# Fitting a helical minibinder to a halobacterial DUF5615 protein

The surface this binder covers lies near the C-terminal end of the target sequence, where a helix runs out into a long stretch of loop. The target is a DUF5615 domain-containing protein from Halobacteria, and the 78-residue minibinder meets it with helices 1, 3 and 4.

Target sequence: MQILADTNVPDEYVSALRGDGHTVVYSRDITQLGPEASDAAITEYAESEGYAILSTDVSDFSERDATVPILVAPQDMSGGDVRAAVARLAALPFDPAETEPIWLTGL

Starting binder: QSESDVALKLLKLAVRYVESGSDVERREAVREMSELLRENPGIASRWVDKYKAAAETADPDMRRIYNVLISLFEEFAQ

The predicted pose of the binder on its target:
């Protein structure tokens, strides 16, 4: 899966997801975005490049009609929990075409 | 109720079933999954083969979770 991580996503989550073979990039490291990009700019970039968005706070992206999945991983999850949840989502045999934010807790 | 929403609810319930240490919680998870399938007729038959294919390439943890759903889909598809 291609995943664009918001600035506040713990390094543990990114490392766990990369270890599982996902392409994970922080939005702050994207030349077109940088560390101060708005949520709107992050969403538009994710849509143009085919990234799911990873956030720790649902409120950051909840007001957009995004065409890509928005994944919410609260900061109290372990990297292993995030890895398992994303693996289970990625294995679903269909594409969620209309998505509200997807909470990774309980997956 | 979109199909994506149903699939996410079923996944969370199947995870609860597999990870629960309580027979009561497992029975409740099955009851809730069954209700979702009754509320969404045709889903079990439309999805069972897709989930079987996904389970064949899954690691053991995911296979356990998806096998719960496959068993239930097979029951409702008959």
């Amino acid at each position: 899966m291609q995943i664009l991580a918001d600035t506040n996503v713990p390094d543990e989550y990114v490392s766990a997801l990369r270890g599982d073979g996902h392409t994970v990039v922080y939005s702050r490291d994207i030349t077109q975005l940088g560390p101060e990009a708005s949520d709107a700019a992050i969403t538009e970039y994710a849509e143009s490049e085919g990234y799911a968005i990873l956030s720790t706070d649902v409120s950051d992206f909840s007001e957009r009609d995004a065409t890509v999945p928005i994944l919410v991983a609260p900061q109290d999850m372990s990297g292993g929990d995030v890895r398992a949840a994303v693996a289970r989502l990625a294995a679903l045999p269909f594409d969620p075409a209309e998505t509200e934010p997807i909470w990774l807790t309980g997956l | 109720q979109s199909e994506s929403d149903v699939a996410l609810k079923l996944l969370k319930l199947a995870v609860r079933y597999v990870e629960s240490g309580s027979d009561v919680e497992r029975r409740e998870a099955v009851r809730e999954m069954s209700e979702l399938l009754r509320e969404n007729p045709g889903i079990a038959s439309r999805w069972v083969d897709k989930y079987k294919a996904a389970a064949e390439t899954a690691d053991p943890d995911m296979r356990r979770i998806y096998n719960v759903l496959i068993s239930l889909f097979e029951e409702f598809a008959q």

All structures and binding effects here are computed estimates, and none has been checked by experiment. Residues numbered 84 and above belong to the target, and the lower numbers discussed belong to the binder.

## Around target Leu92 and Phe94

The first step makes the swaps Q1S, A7L and Y66F, and the result is predicted to bind far better. Leu7 on helix 1 offers target Phe94 more hydrophobic surface than alanine does. Phe66 on helix 4 stays against Ala91 and Leu92 but gives up tyrosine's hydrogen bond to the Leu92 backbone, while Ser1 gains a backbone hydrogen bond with Glu98. This becomes the working design, the base for further swaps.

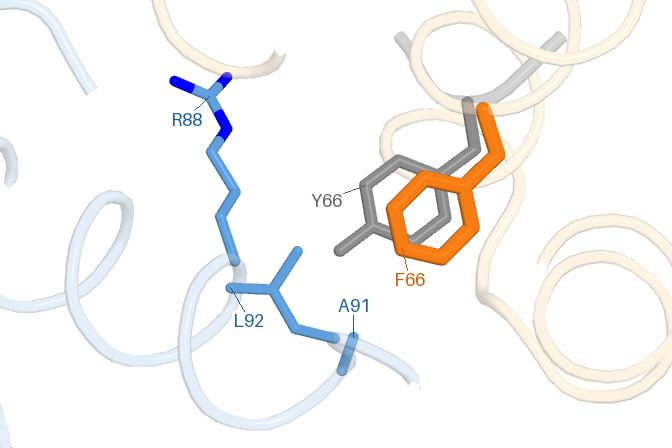
Y66F beside target Arg88, Ala91 and Leu92, with the old side chain gray, the new one orange and target residues blue. Dashes in these pictures mark polar contacts in a single prediction; the text follows the consensus of the predictions, so the two can differ.

With S1Q, L8I and Y51F, the binder is more likely to bind, by the model. Ile8 keeps Phe94 and Ile102 but leaves Thr99, and Phe51 on helix 3 reaches Leu92 as well as Pro93. The Glu98 bond disappears, which suggests it is dispensable. All three swaps carry forward.

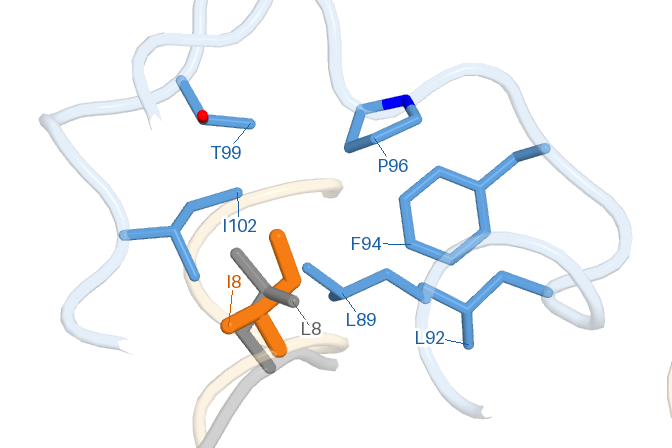
L8I among target Phe94, Thr99 and Ile102.

## Target Arg88 and the loop at Glu100

D5N, D61Y and F66Y together are predicted to bind far worse. Asn5 preserves aspartate's hydrogen bond to the Glu100 backbone, but Tyr61 trades a salt bridge with Arg88 for simple packing, and Tyr66 only grazes Ala91, Leu92 and Pro93. Weaker contact from helix 4 may be responsible. The working design stands.

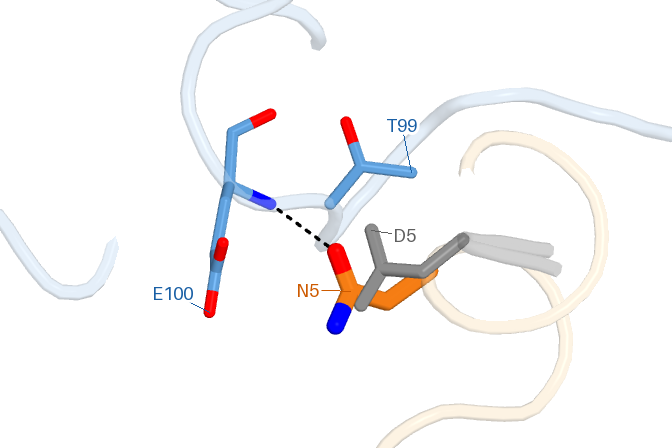
D5N next to target Thr99 and Glu100.

Pairing D5S with F66Y makes binding far less likely, by the model. Ser5 loses the Glu100 hydrogen bond and hardly reaches Thr99. Tyr66 bonds to the Ala91 and Leu92 backbones but stops packing against Leu92, so the new polar contacts apparently cannot cover the losses. Neither swap is kept.

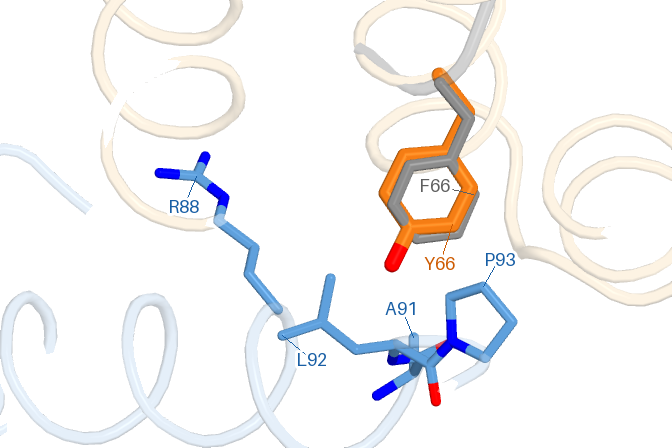
F66Y alongside target Ala91, Leu92 and Pro93.

Next come E19W and M62E, and this variant is predicted to bind better. Trp19 lies against Arg88 where glutamate had formed a salt bridge. Glu62 keeps methionine's contacts with Arg88 and Ala91, adds Ala87, and forms its own bridge to Arg88 as Asp61 loses one. The arginine may prefer one well-placed acid plus an aromatic neighbor. Both swaps join the working design.

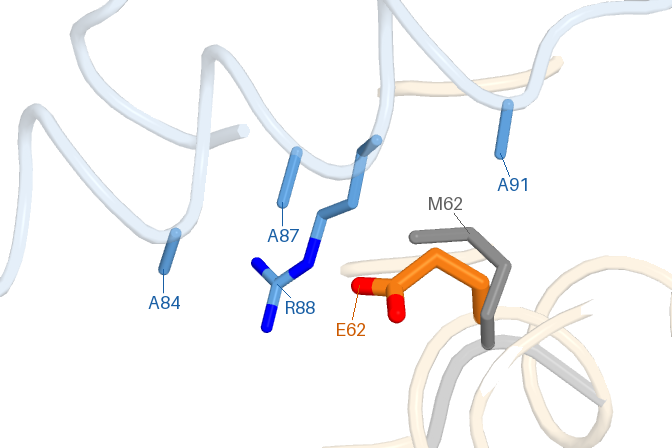
M62E facing target Ala87, Arg88 and Ala91.

A step combining Q1S, D5S and E62M is predicted to bind far worse and is dropped. Met62 loses the salt bridge and the Ala87 contact, Ser5 loses its backbone partner at Glu100, and Ser1 merely brushes Glu98. Removing two polar anchors at once plausibly explains the decline.

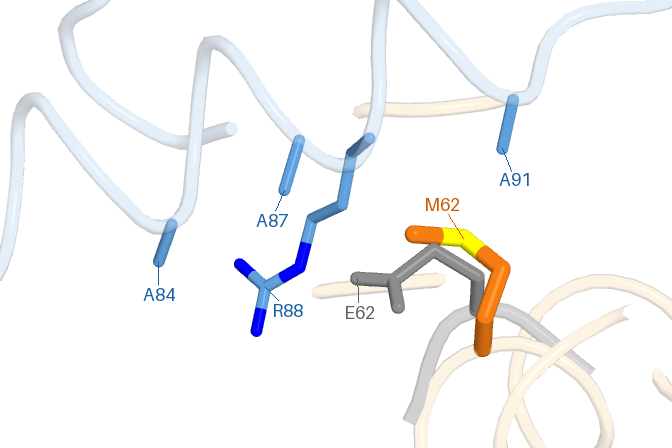
E62M opposite target Ala87, Arg88 and Ala91.

## Helices 1 and 3 along the target loop

V15T with A54M leaves the binder far less likely to bind, by the model. Thr15 still touches Leu107 but brings a hydroxyl to that nonpolar contact. Met54 extends from Pro93 to Ala91, while Glu62 loses Ala91 and Phe66 loses Leu92, perhaps because methionine crowds helix 4. The working design is unchanged.

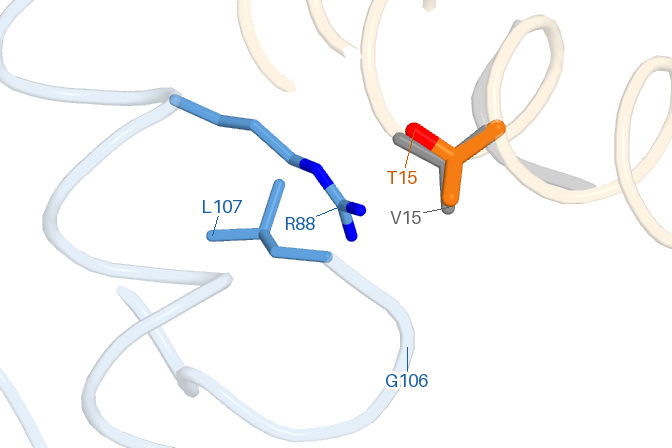
V15T near target Arg88, Gly106 and Leu107.

The variant carrying I8Q and A54R is predicted to bind far worse and is set aside. It has no reliable modeled placement, so there are no new contacts to read. Ile8 had covered Phe94 and Ile102, and Ala54 had met Pro93, nonpolar sites that probably suit glutamine and arginine poorly.

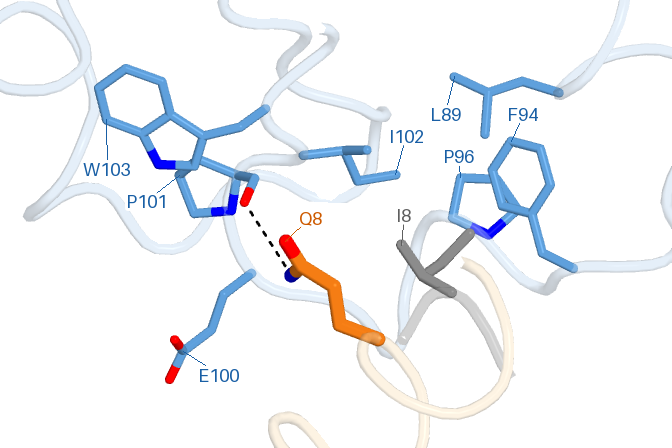
I8Q shown with target Phe94, Pro96 and Ile102.

After L7Y, K50R and A54G, binding is far less likely, by the model. Tyr7 touches Leu92 in addition to Phe94, and Arg50 stays on Pro93, but Gly54 lacks the methyl group that met that proline. The binder shifts, and Asp5 loses Thr99 and its Glu100 hydrogen bond. Tyrosine's bulk or glycine's helix-loosening tendency could contribute. None is retained.

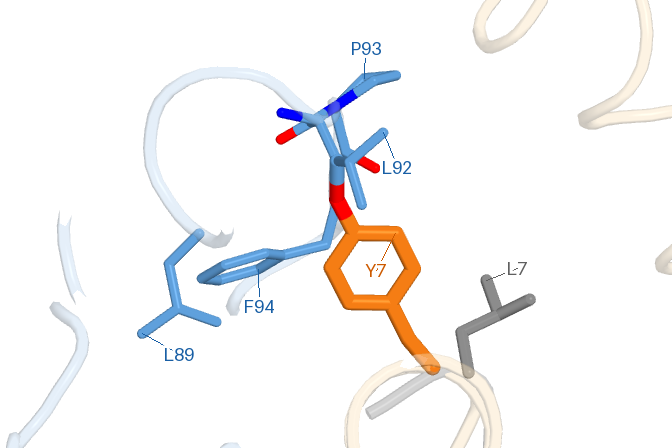
L7Y beside target Leu92, Pro93 and Phe94.

L7V plus W47Y gives a design predicted to bind far worse, so both are discarded. The shorter Val7 scarcely reaches Phe94. Tyr47 keeps Phe94 and bonds to the Asp95 backbone, but loses tryptophan's contact with Pro93. The binder again moves and sheds the Asp5 hydrogen bond, possibly because the smaller side chains seat the loop less well.

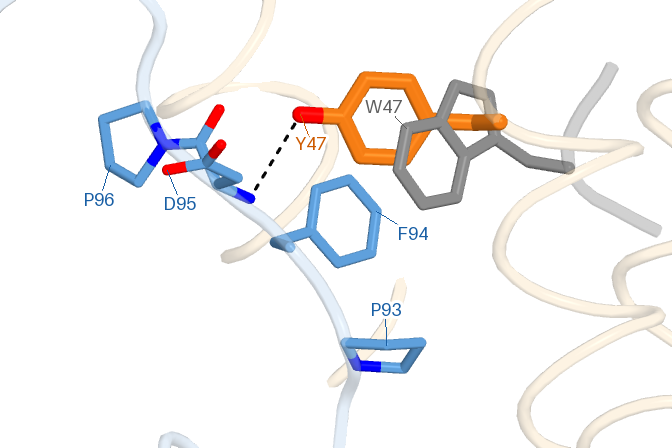
W47Y against target Pro93, Phe94 and Asp95.

## From target Arg88 across Leu92 to Leu107

By the model, S4N, F51L and E62M make the binder far less likely to bind. Asn4 stays on Phe94 and adds a hydrogen bond to the Asp95 backbone. However, Leu51 no longer reaches Leu92, and Met62 preserves glutamate's packing without its salt bridge. Those losses seem to outweigh the gain, and the working design holds.

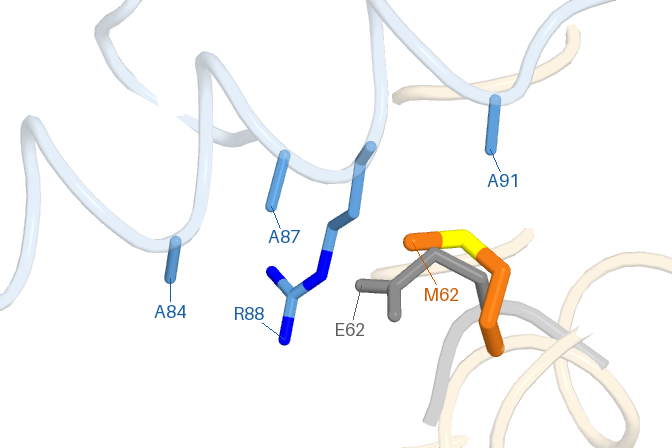
E62M beside target Ala84, Ala87, Arg88 and Ala91.

Swapping in L11I, V15I and K50I yields a binder predicted to bind far worse. Ile11 keeps Leu107 but loses Leu92, Ile15 adds Arg88, and Ile50 remains on Pro93 while Phe51 comes off it. Side-chain shape may matter here as much as hydrophobicity. These swaps are left behind.

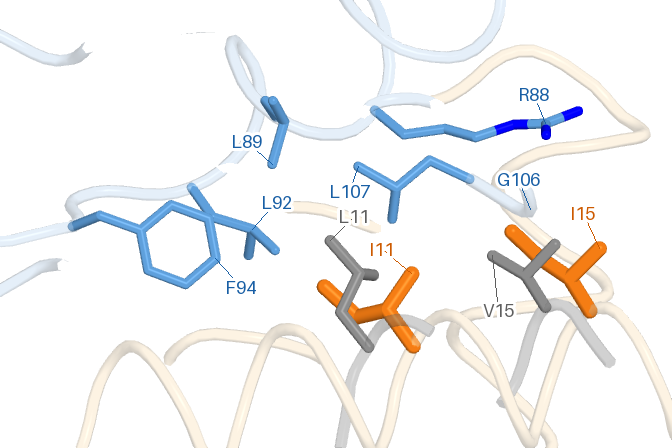
L11I and V15I near target Arg88, Leu92 and Leu107.

The combination of F51Y and F66W is predicted to bind far worse and is not adopted. Both rings keep their partners, Leu92 and Pro93 for Tyr51 and Ala91 and Leu92 for Trp66, so their own contacts do not explain the result. Nearby, Ala54 loses Pro93 and Glu62 loses Ala87 and Ala91, hinting that the added bulk displaces neighbors.

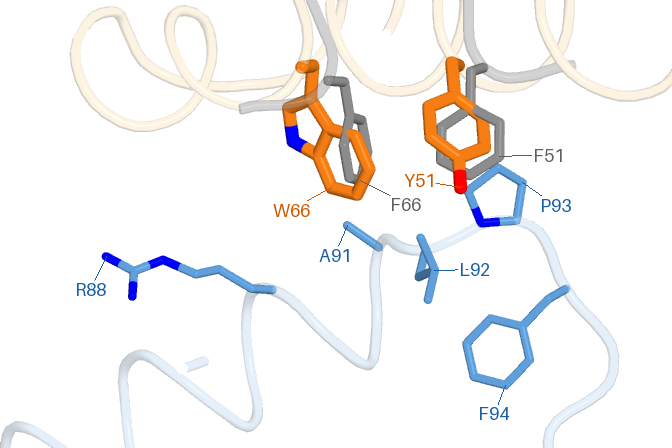
F66W and F51Y around target Ala91, Leu92 and Pro93.

K12R and F51H make binding far less likely, by the model. Arg12 reproduces lysine's Leu107 contact and its hydrogen bonds to the Trp103 and Thr105 backbones. His51 leaves Leu92 for Phe94 and bonds to the Pro93 backbone, while the binder shifts and Asp5 loses its hydrogen bond. The polar histidine looks the likelier cause, though it is not tested alone. Neither carries forward.

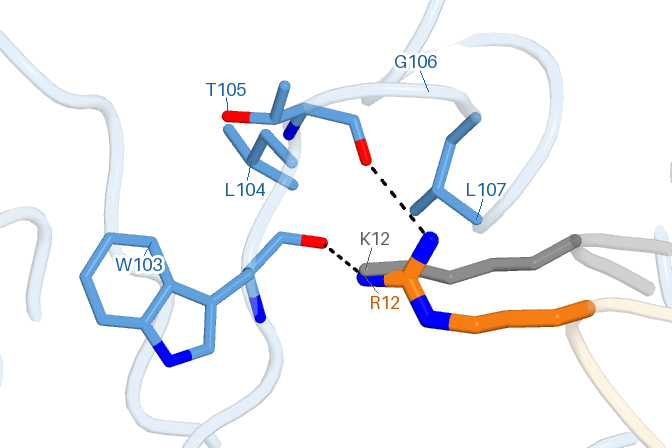
K12R along target Trp103, Thr105 and Leu107.

With V15S and F66L, the design is predicted to bind worse. Ser15 keeps valine's Leu107 contact and adds hydrogen bonds to Arg88 and the Leu107 backbone. Leu66, though, loses Leu92 and only skims Ala91, suggesting that it underfills the ring's space. The working design stays.

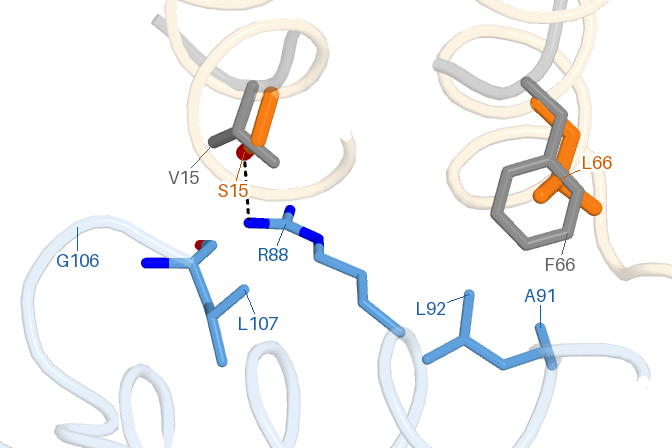
V15S and F66L with target Arg88, Ala91, Leu92 and Leu107.

A binder bearing D5K and E62W is far less likely to bind, by the model. Lys5 removes a like-charge pairing with Glu100, but also the backbone hydrogen bond. Trp62 rests on Arg88 and bonds to its backbone, while the salt bridge passes to Asp61. Leu11 also loses Leu107 and Lys12 its Thr105 bond, so the disturbance appears widespread. Both swaps are dropped.

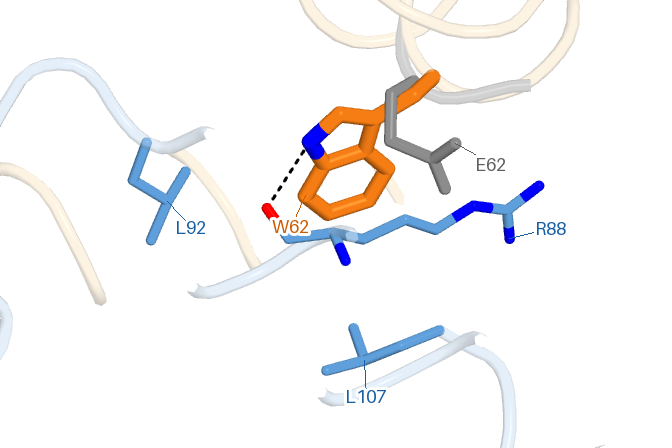
E62W near target Arg88, Leu92 and Leu107, with the old binder laid onto the new pose.

## The interface as a whole

The best design overall is the one reached with E19W and M62E. It differs from the start by A7L, L8I, E19W, Y51F, M62E and Y66F, and is predicted to bind far better than that starting binder.

Final binder: QSESDVLIKLLKLAVRYVWSGSDVERREAVREMSELLRENPGIASRWVDKFKAAAETADPDERRIFNVLISLFEEFAQ

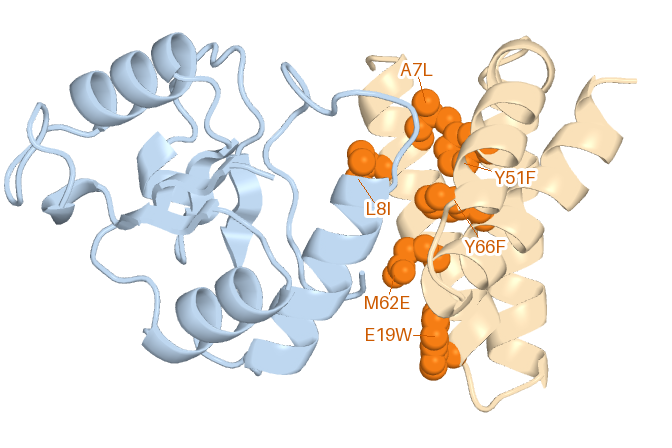
The final complex, with the target pale blue, the binder pale orange and side chains that differ from the start as orange spheres.

Because the swaps come in groups, each position's preference is an inference. The predictions favor a closely fitted nonpolar surface over target Ala91 through Phe94: phenylalanine at binder positions 51 and 66, leucine at 7 and 11, isoleucine at 8, tryptophan at 47 and a small alanine at 54, with Val15 extending the patch to Leu107.

Around that patch, they favor Glu62 pairing with target Arg88 and Trp19 lying against it. Asp5 and Lys12 hold the target loop by its backbone, even though Asp5 sits near the like charge of Glu100.

The predictions disfavor variants that put polar groups into the nonpolar patch, resize its side chains, or remove the acids at 5 and 62. On this target, extra hydrogen bonds are not expected to make up for lost packing around Leu92 and Phe94.